# Fitting a helical minibinder to a bacterial GIY-YIG nuclease family protein

A surface that mixes greasy and charged groups poses a double problem: a partner must cover the first without stranding the second away from water. The site on this bacterial GIY-YIG nuclease family protein is such a surface, with helical alanines, leucines and a phenylalanine bordered by polar residues. The 88-residue binder brings two helices joined by an acidic loop. All structures here, and the direction of every shift in binding, come from computation, without confirmation by measurement.

Target sequence: MEDALRAFEQVAALAGHSLRPGELEVQFLAAPHQPPTALPSGRMAVYCFGFGDEWLKIGKAGPKSGPRFTSHHYNTSAPSTLAKSLIADSRMGSVADFRPERAGDWIRQRTHRVNLLLPSRRDGTLLALLEAFLHARFKPRYEGH

Starting binder: SAEEKKKKLKKLQKLMREVYEELKKYYDRKFNSGDEDDDDEEDPEDREEEKKAFKKLMDDFFKIFNKNIKKEFKKIEESESSSDDDDQ

Backbone model:
């Protein structure tokens, strides 16, 4: 992750979107973890779900998209959630502690999470650039099904 | 060294090309799928304005990056040529 963020700063600067020191906040949630309770006020985020050495899902939440940051990916109530992707993935059948009916619990227990927070007063194009950069760099298992 | 600097710039170029392809995929999902992005962004503009802004982002991002990285390559080439004028 650190090498990826250093490269992102270089790409962003060359594209006219330089970051100030401390503008990008990194939060690491080791497995087991609880979903964040809120997207902090005045912030927008890119979030990454990892399992072992693999990234499963990388998404973003604008300042009004709190549920995408907090609860969305741990349940099946909306399209394109991490939980839905795991349930639909036949490879999860070989994971001993995975149960489709408890996908949300599995995400809490077995995934780690990185949150990348930016001030929401920055251009939303910077958030989209960060998300796209990480997709290109890490190629997460689930993307836009 | 000049070779190391060129190598780093070439890596950034390749990465930028991959980023551009991911931005294209994101645009296609957001514009053509409809269901993929449940983002209710606070932007005061409607979805058509957002599509235009994102297309402009893609075009400007690539254009600015290519312009600036050309400048960086040129600096390296000039440094190589003029590192010692006595040395042909």
């Amino acid at each position: 992750m650190e090498d990826a963020l250093r490269a992102f700063e270089q790409v962003a600067a060359l594209a006219g979107h330089s970051l100030r020191p401390g503008e990008l906040e990194v939060q690491f949630l080791a497995a087991p973890h609880q979903p964040p309770t809120a997207l902090p006020s005045g912030r927008m985020a890119v979030y990454c779900f990892g399992f072992g050495d693999e990234w499963l899902k990388i998404g973003k939440a604008g300042p009004k998209s709190g549920p995408r940051f907090t609860s969305h990916h741990y349940n099946t109530s909306a399209p394109s959630t991490l939980a839905k992707s795991l349930i639909a993935d036949s490879r999860m059948g070989s994971v001993a502690d995975f149960r489709p009916e408890r996908a949300g619990d599995w995400i809490r227990q077995r995934t780690h999470r990185v949150n990348l927070l930016l001030p929401s007063r920055r251009d939303g194009t910077l958030l989209a650039l960060l998300e796209a950069f990480l997709h290109a760099r890490f190629k997460p298992r689930y993307e836009g099904h | 060294s000049a070779e190391e600097k060129k190598k780093k710039l070439k890596k950034l170029q390749k990465l930028m090309r991959e980023v551009y392809e991911e931005l294209k995929k994101y645009y296609d999902r957001k514009f053509n799928s409809g269901d993929e992005d449940d983002d209710d962004e606070e932007d005061p503009e409607d979805r058509e304005e957002e599509k235009k802004a994102f297309k402009k982002l893609m075009d400007d991002f690539f254009k600015i990056f290519n312009k600036n990285i050309k400048k960086e390559f040129k600096k390296i080439e000039e440094s190589e040529s003029s590192s010692d004028d006595d040395d042909q």

Every change is to the binder and is made on the running best, initially the starting design.

## Design 1

D38M and E41D leave the modelled interaction about as strong as before. Both lie in the loop. Asp38 grazes the target's Arg68 and His72, whereas methionine finds no lasting partner; Asp41 only brushes the target's Lys64. Little is at stake, and neither change is kept.

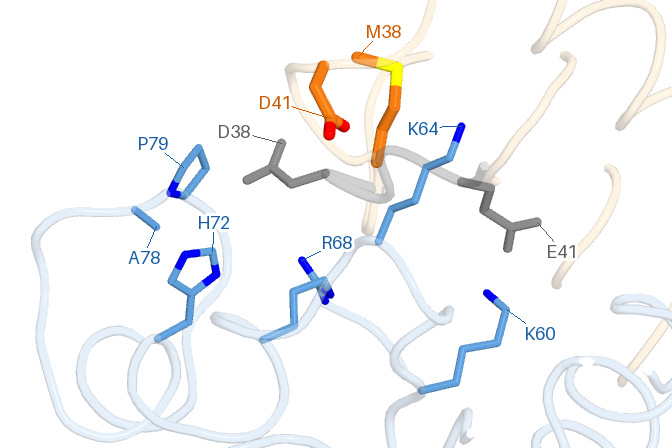
D38M and E41D near the target's Lys64, Arg68 and His72, with old side chains gray, new ones orange and target residues blue. These views use one predicted model apiece and draw its polar contacts as dashes; a bond that most other predictions lack is treated as absent in the text.

## Design 2

D39W with E41Q is predicted to be tolerated, without gain. Loop residue Asp39 gives up a faint contact with the target's Arg68, and neither newcomer settles on the target. A large aromatic ring offers little without a surface to cover.

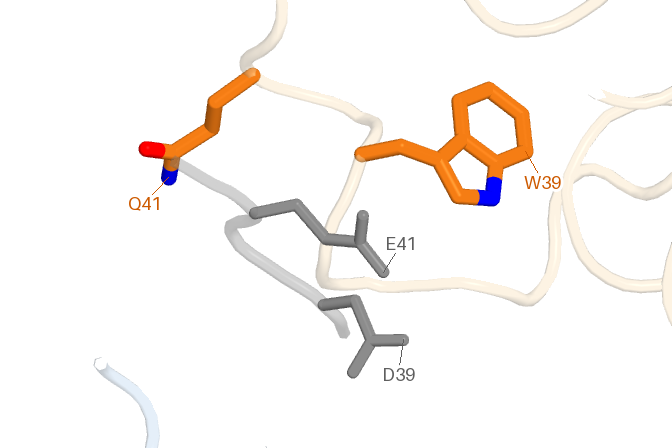
D39W and E41Q, with the old binder laid onto the new pose and no target residue close enough to draw.

## Design 3

With V19F and E22L, the design is predicted to bind worse. In the first helix, Val19 rests on the target's Ala132 and Phe133, and Glu22 on its Ala132, His135 and Ala136. The variant cannot be placed reliably. Crowding by phenylalanine or loss of polarity at 22 might be responsible.

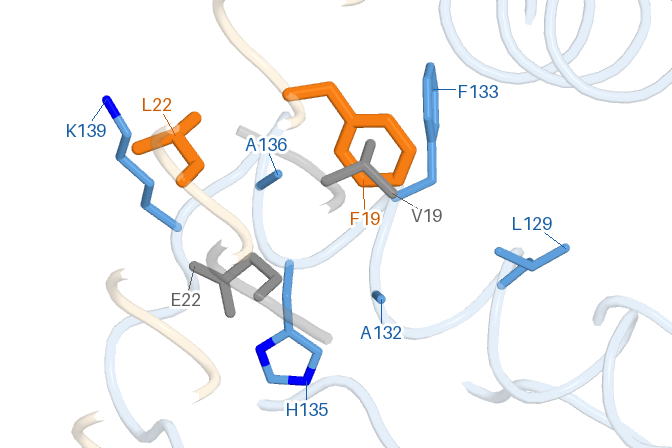
V19F and E22L beside the target's Ala132, Phe133, His135 and Ala136.

## Design 4

E18Y, D38G and F65Y together score below the running best. They remove the first helix's salt bridge from Glu18 to the target's Lys139, loosen the loop, and add a hydroxyl to the second-helix ring that touches the target's Leu14. The binding mode becomes uncertain, so no single cause emerges.

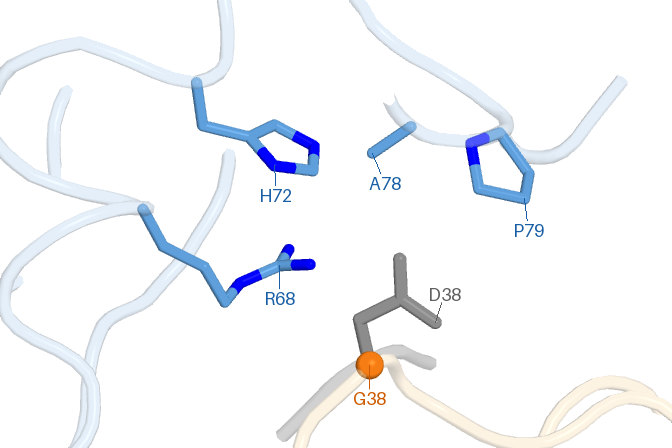
D38G near the target's Arg68 and His72, with the variant laid onto the earlier pose.

## Design 5

The combination E22A, R29K and E41F is predicted to be damaging. Alanine shortens the side chain lying along the target's Ala132, His135 and Ala136, while lysine replaces a first-helix arginine touching the target's Gly144. Position 41 had no regular partner. No dependable pose shows what the replacements do.

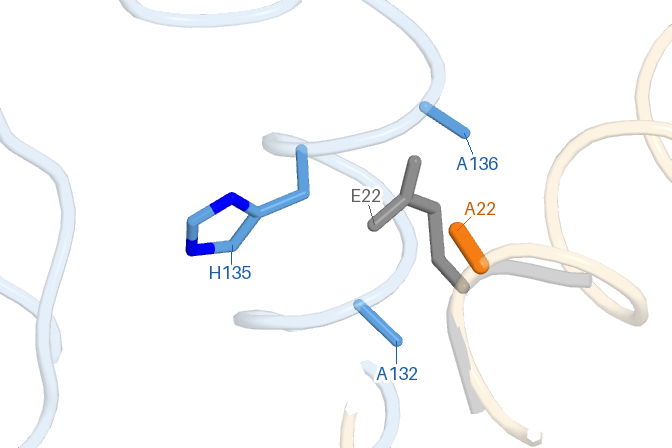
E22A by the target's Ala132, His135 and Ala136, with the variant laid onto the earlier pose.

## Design 6

K24Q, D38S and E42M score level with the running best. Positions 24, in the first helix, and 42, in the loop, hold no stable contact before or after. Serine drops Asp38's glancing approach to the target's Arg68 and His72, which again seems dispensable.

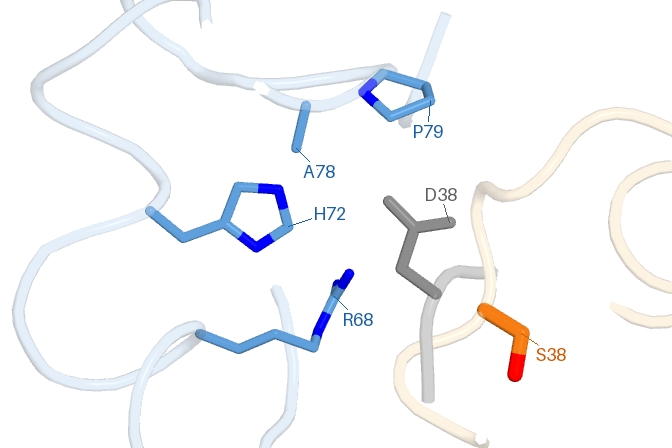
D38S near the target's Arg68 and His72.

## Design 7

After V19N, D40L and L57Q, predicted binding is essentially unchanged. Asn19, close to valine in size, still meets the target's Ala132 and Phe133, and loop residue Leu40 stays unengaged. In the second helix, Gln57 preserves leucine's contact with the target's Thr125 and adds hydrogen bonds to it and to Asp123. These bring no net gain, perhaps because burying polar groups also costs hydration.

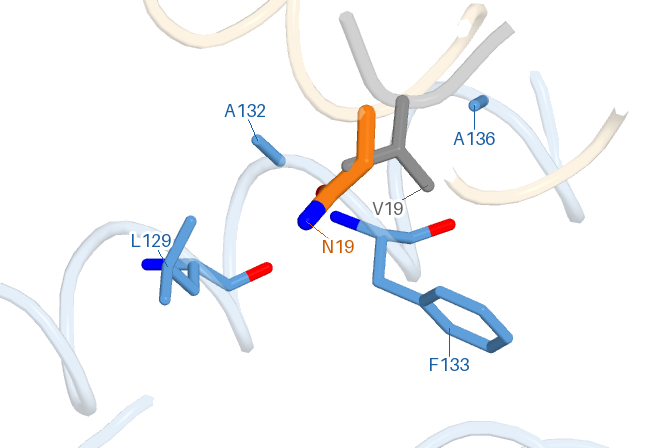
V19N facing the target's Leu129, Ala132, Phe133 and Ala136.

## Design 8

L15F, L23E and F65H are predicted to be tolerated. In the first helix, Phe15 extends leucine's contact with the target's Phe133 to Ala136 and Arg137. Glu23 still touches the target's Ala132 but brings like charge near its Glu131, and His65 only skims its Leu14. The binder shifts, and gains and losses may cancel.

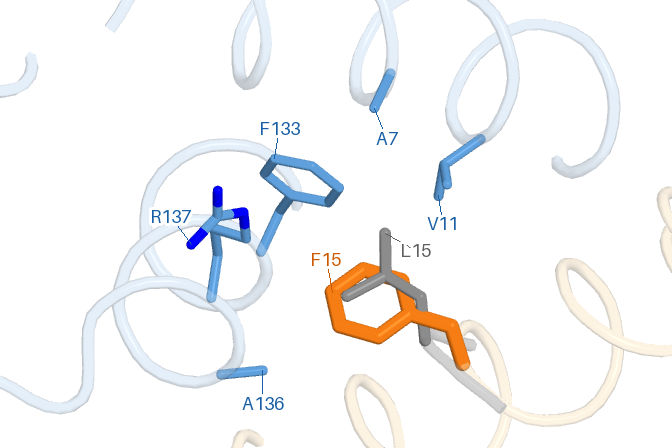
L15F against the target's Phe133, Ala136 and Arg137.

## Design 9

The modelled interaction gets weaker with L15D and E36Q, and no trustworthy pose results. Loop residue Glu36 had no firm contact, but Leu15 covered the target's Phe133. The likelier culprit is aspartate, whose charge is costly to bury against an aromatic ring.

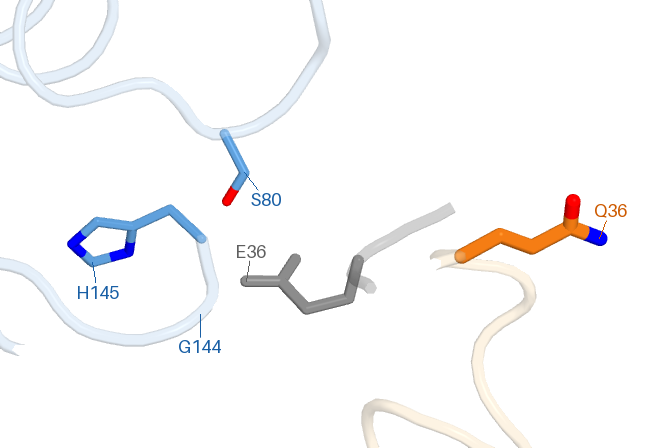
E36Q near the target's Ser80, Gly144 and His145, with the variant laid onto the earlier pose.

## Design 10

A binder carrying V19L, D35P and F65Y is predicted to bind more weakly, with its placement in doubt. Proline stiffens an unengaged loop position. Both other changes echo earlier setbacks: more bulk facing the target's Ala132 and Phe133, and tyrosine at its Leu14. Either could matter.

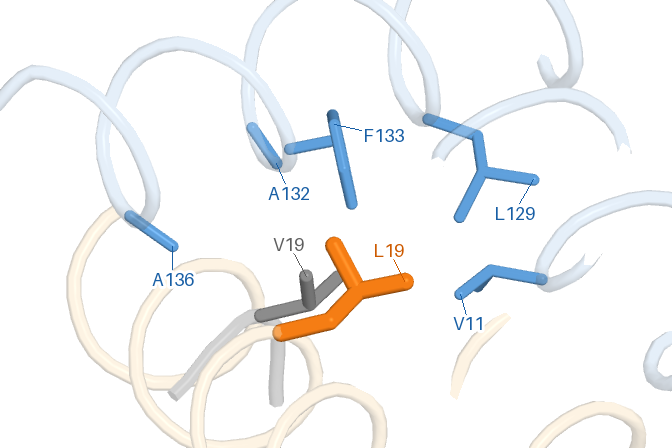
V19L beside the target's Leu129, Ala132 and Phe133.

## Design 11

E41Q with F65T makes no appreciable difference to predicted binding. Gln41 remains free. Thr65 touches the target's Ala15 in place of Leu14, which the binder's Leu12, Met16 and Asn68 now pack against. An aromatic ring at 65 therefore appears optional. The starting design remains the running best.

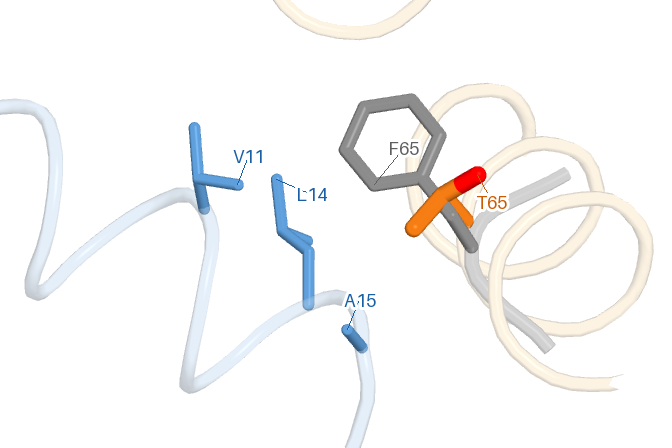
F65T near the target's Val11, Leu14 and Ala15.

## Design 12

With V19A and F61M, the modelled interaction gets much stronger. Ala19 retains the contact with the target's Phe133. In the second helix, Phe61 lay on the target's Val11, Ala15 and Leu129; flexible methionine keeps Leu129 and reaches His17 and Thr125. The binder's Met16 and Leu23 also gain Leu129, and its Leu12 gains the target's Val11. Less bulk plausibly lets the helices seat more closely, though neither change is tested alone. Both are carried forward.

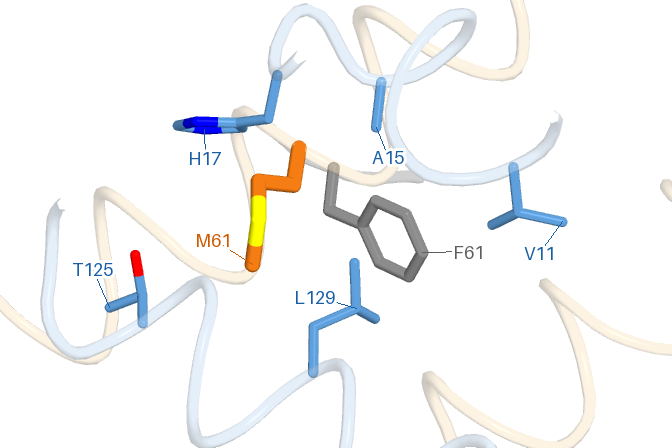
F61M among the target's Val11, Ala15, His17, Thr125 and Leu129.

## Design 13

E22N, D40E and L57S are together predicted to be advantageous. Asn22 trades glutamate's broader packing for a hydrogen bond to the backbone of the target's Ala132, which it still touches. Ser57 keeps leucine's contact with the target's Thr125 and hydrogen-bonds to it and Asp123. Glu40 loses the backbone hydrogen bond that Asp40 had formed with the target's Ser65.

Short polar groups may suit these spots, but Gln57 made similar bonds without net benefit, so the credit cannot be divided. This becomes the running best.

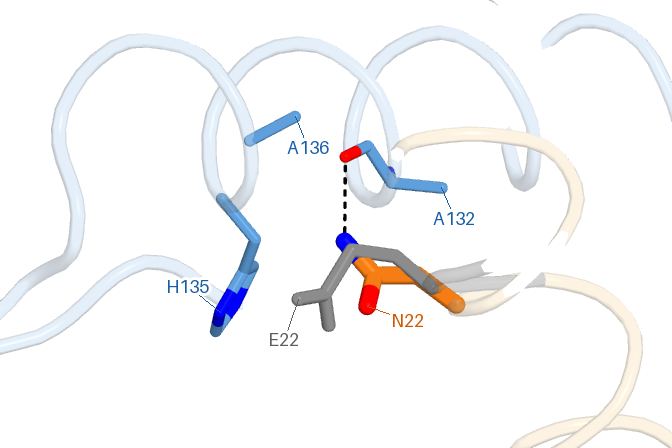
E22N beside the target's Ala132, His135 and Ala136.

## Design 14

F54M and E77R, both in the second helix, score below the running best. Phe54 covers the target's Thr125 and Ala128, while methionine scarcely reaches Thr125. Ser57's hydrogen bonds vanish, as does one from the binder's Asp37 to the target's Arg68. Position 77 stays out of contact, which points toward the lost ring.

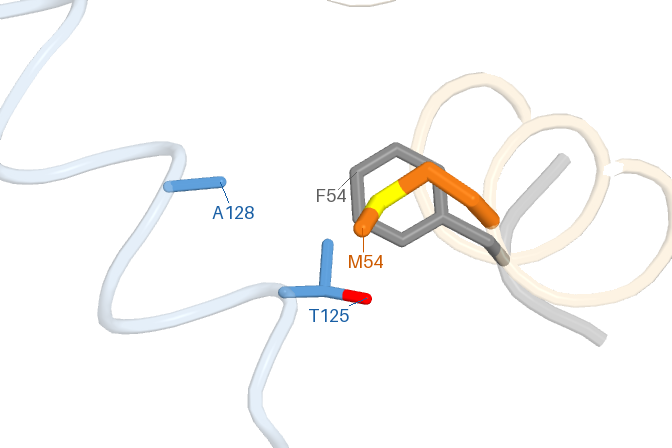
F54M near the target's Thr125 and Ala128.

## Design 15

Pairing D35E with F54M gives a design predicted to bind worse. Loop position 35 is unengaged either way, and Met54 has no lasting hold on the target. A repeated loss with a different companion change strengthens the inference that phenylalanine's flat face suits the target's Thr125 and Ala128.

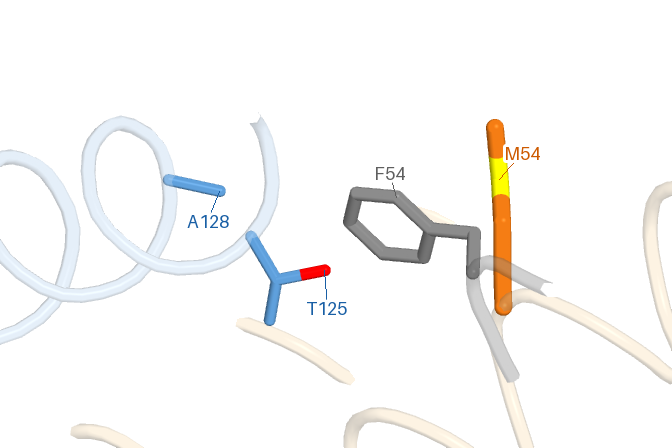
F54M and the target's Thr125 and Ala128.

## Design 16

K8E, D38T and I64N leave predicted binding about where it was. The charge reversal in the first helix involves no steady contact, and loop residue Thr38 sheds only faint ones. Second-helix Asn64 touches the target's Ala15 as isoleucine did, while the binder's Phe65 gains a backbone hydrogen bond to the target's Leu14. Nothing is kept.

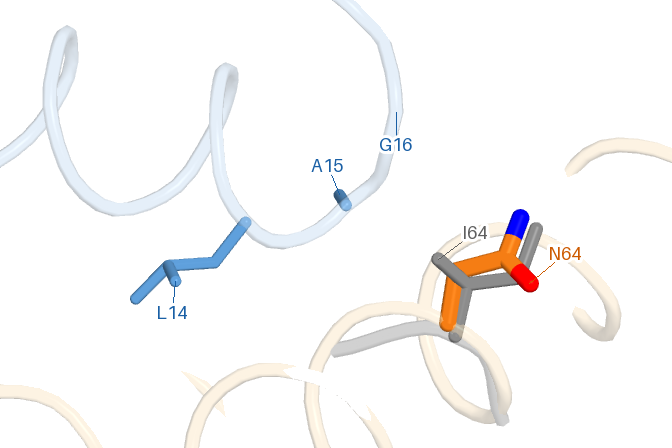
I64N beside the target's Leu14, Ala15 and Gly16.

## Design 17

K63A with I64N is predicted to be tolerated. Position 63 has no stable target partner, Asn64 again meets the target's Ala15, and the same backbone bond appears. Position 64 apparently need not be hydrophobic.

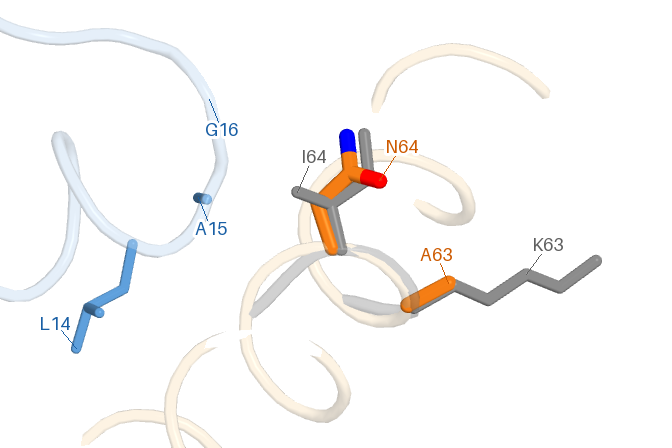
I64N and K63A near the target's Leu14, Ala15 and Gly16.

## Design 18

For L15S, N22F and F54W, the modelled interaction gets weaker. Ser15 keeps the target's Phe133 but releases Ala136 and Arg137. Phe22 packs against the target's Ala132 and His135 but cannot donate asparagine's hydrogen bond. Trp54 covers the same residues as phenylalanine. The binder's Glu18 salt bridge also disappears, although its Tyr26 regains a hydrogen bond to the target's Lys60. Several losses could contribute.

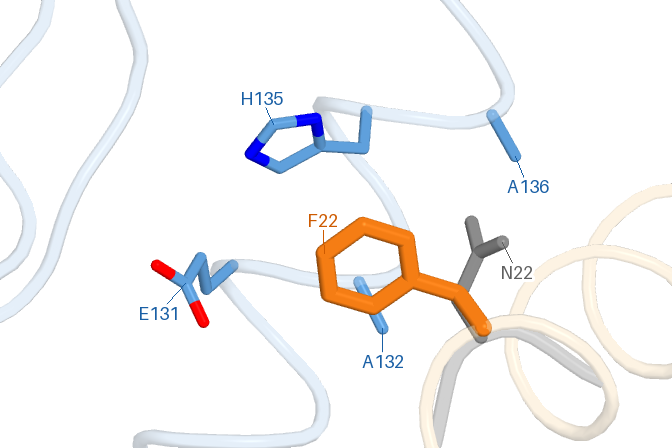
N22F beside the target's Ala132, His135 and Ala136.

## Design 19

E36P, R47T and K71A score about even with the running best. None of these positions, in the loop and second helix, holds the target before or after. The backbone hydrogen bond to the target's Arg68 passes from the binder's Asp37 to Asp38, and its Asp39 nears the like-charged target Glu131. The loop seems able to rearrange at little cost.

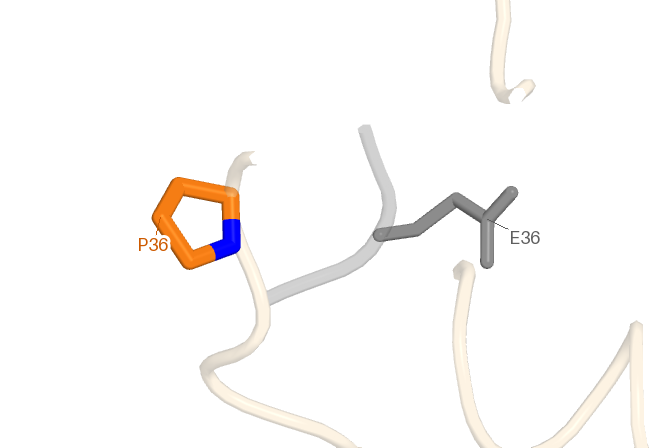
E36P, with the old binder laid onto the new pose and no target residue close enough to draw.

## The resulting binder

Design 13 is the overall best, carrying V19A, E22N, D40E, L57S and F61M. It is predicted to bind far more tightly than the start, with a confidently modelled interface.

Final binder: SAEEKKKKLKKLQKLMREAYENLKKYYDRKFNSGDEDDDEEEDPEDREEEKKAFKKSMDDMFKIFNKNIKKEFKKIEESESSSDDDDQ

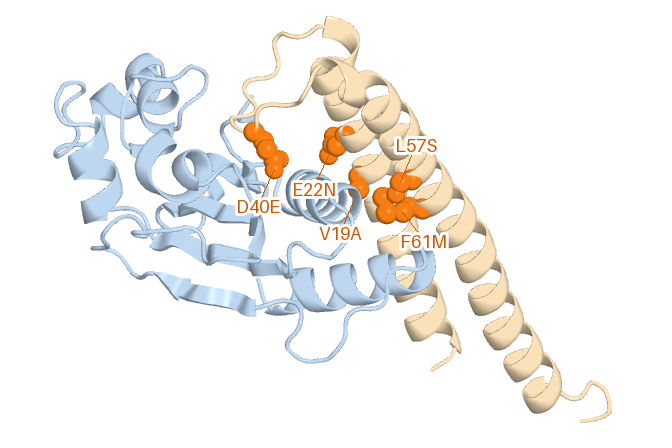
The final complex, with the target pale blue, the binder pale orange and side chains that differ from the start as orange spheres.

## What this target wants

The predictions favor close nonpolar packing over the target's Val11, Leu14, Ala15, Leu129, Ala132 and Phe133, supplied by binder positions 12, 15, 16, 19, 23, 61 and 65. The preferred arrangement has a sizeable hydrophobe at 15, small alanine at 19 together with flexible methionine at 61, and phenylalanine at 54 over the target's Thr125 and Ala128.

Around this core, the favored design places short hydrogen-bonding residues: Asn22 at the target's Ala132 backbone and Ser57 at its Asp123 and Thr125. It also retains Glu18's salt bridge to the target's Lys139 and pairs Asp37 with the target's Arg68.

The predictions argue against methionine at 54 and, less firmly because other changes came along, against residues larger than valine at 19, aspartate or serine at 15, nonpolar residues at 22 and tyrosine at 65. Position 64 accepts asparagine, and changes at unengaged loop or helix positions offer little expected gain.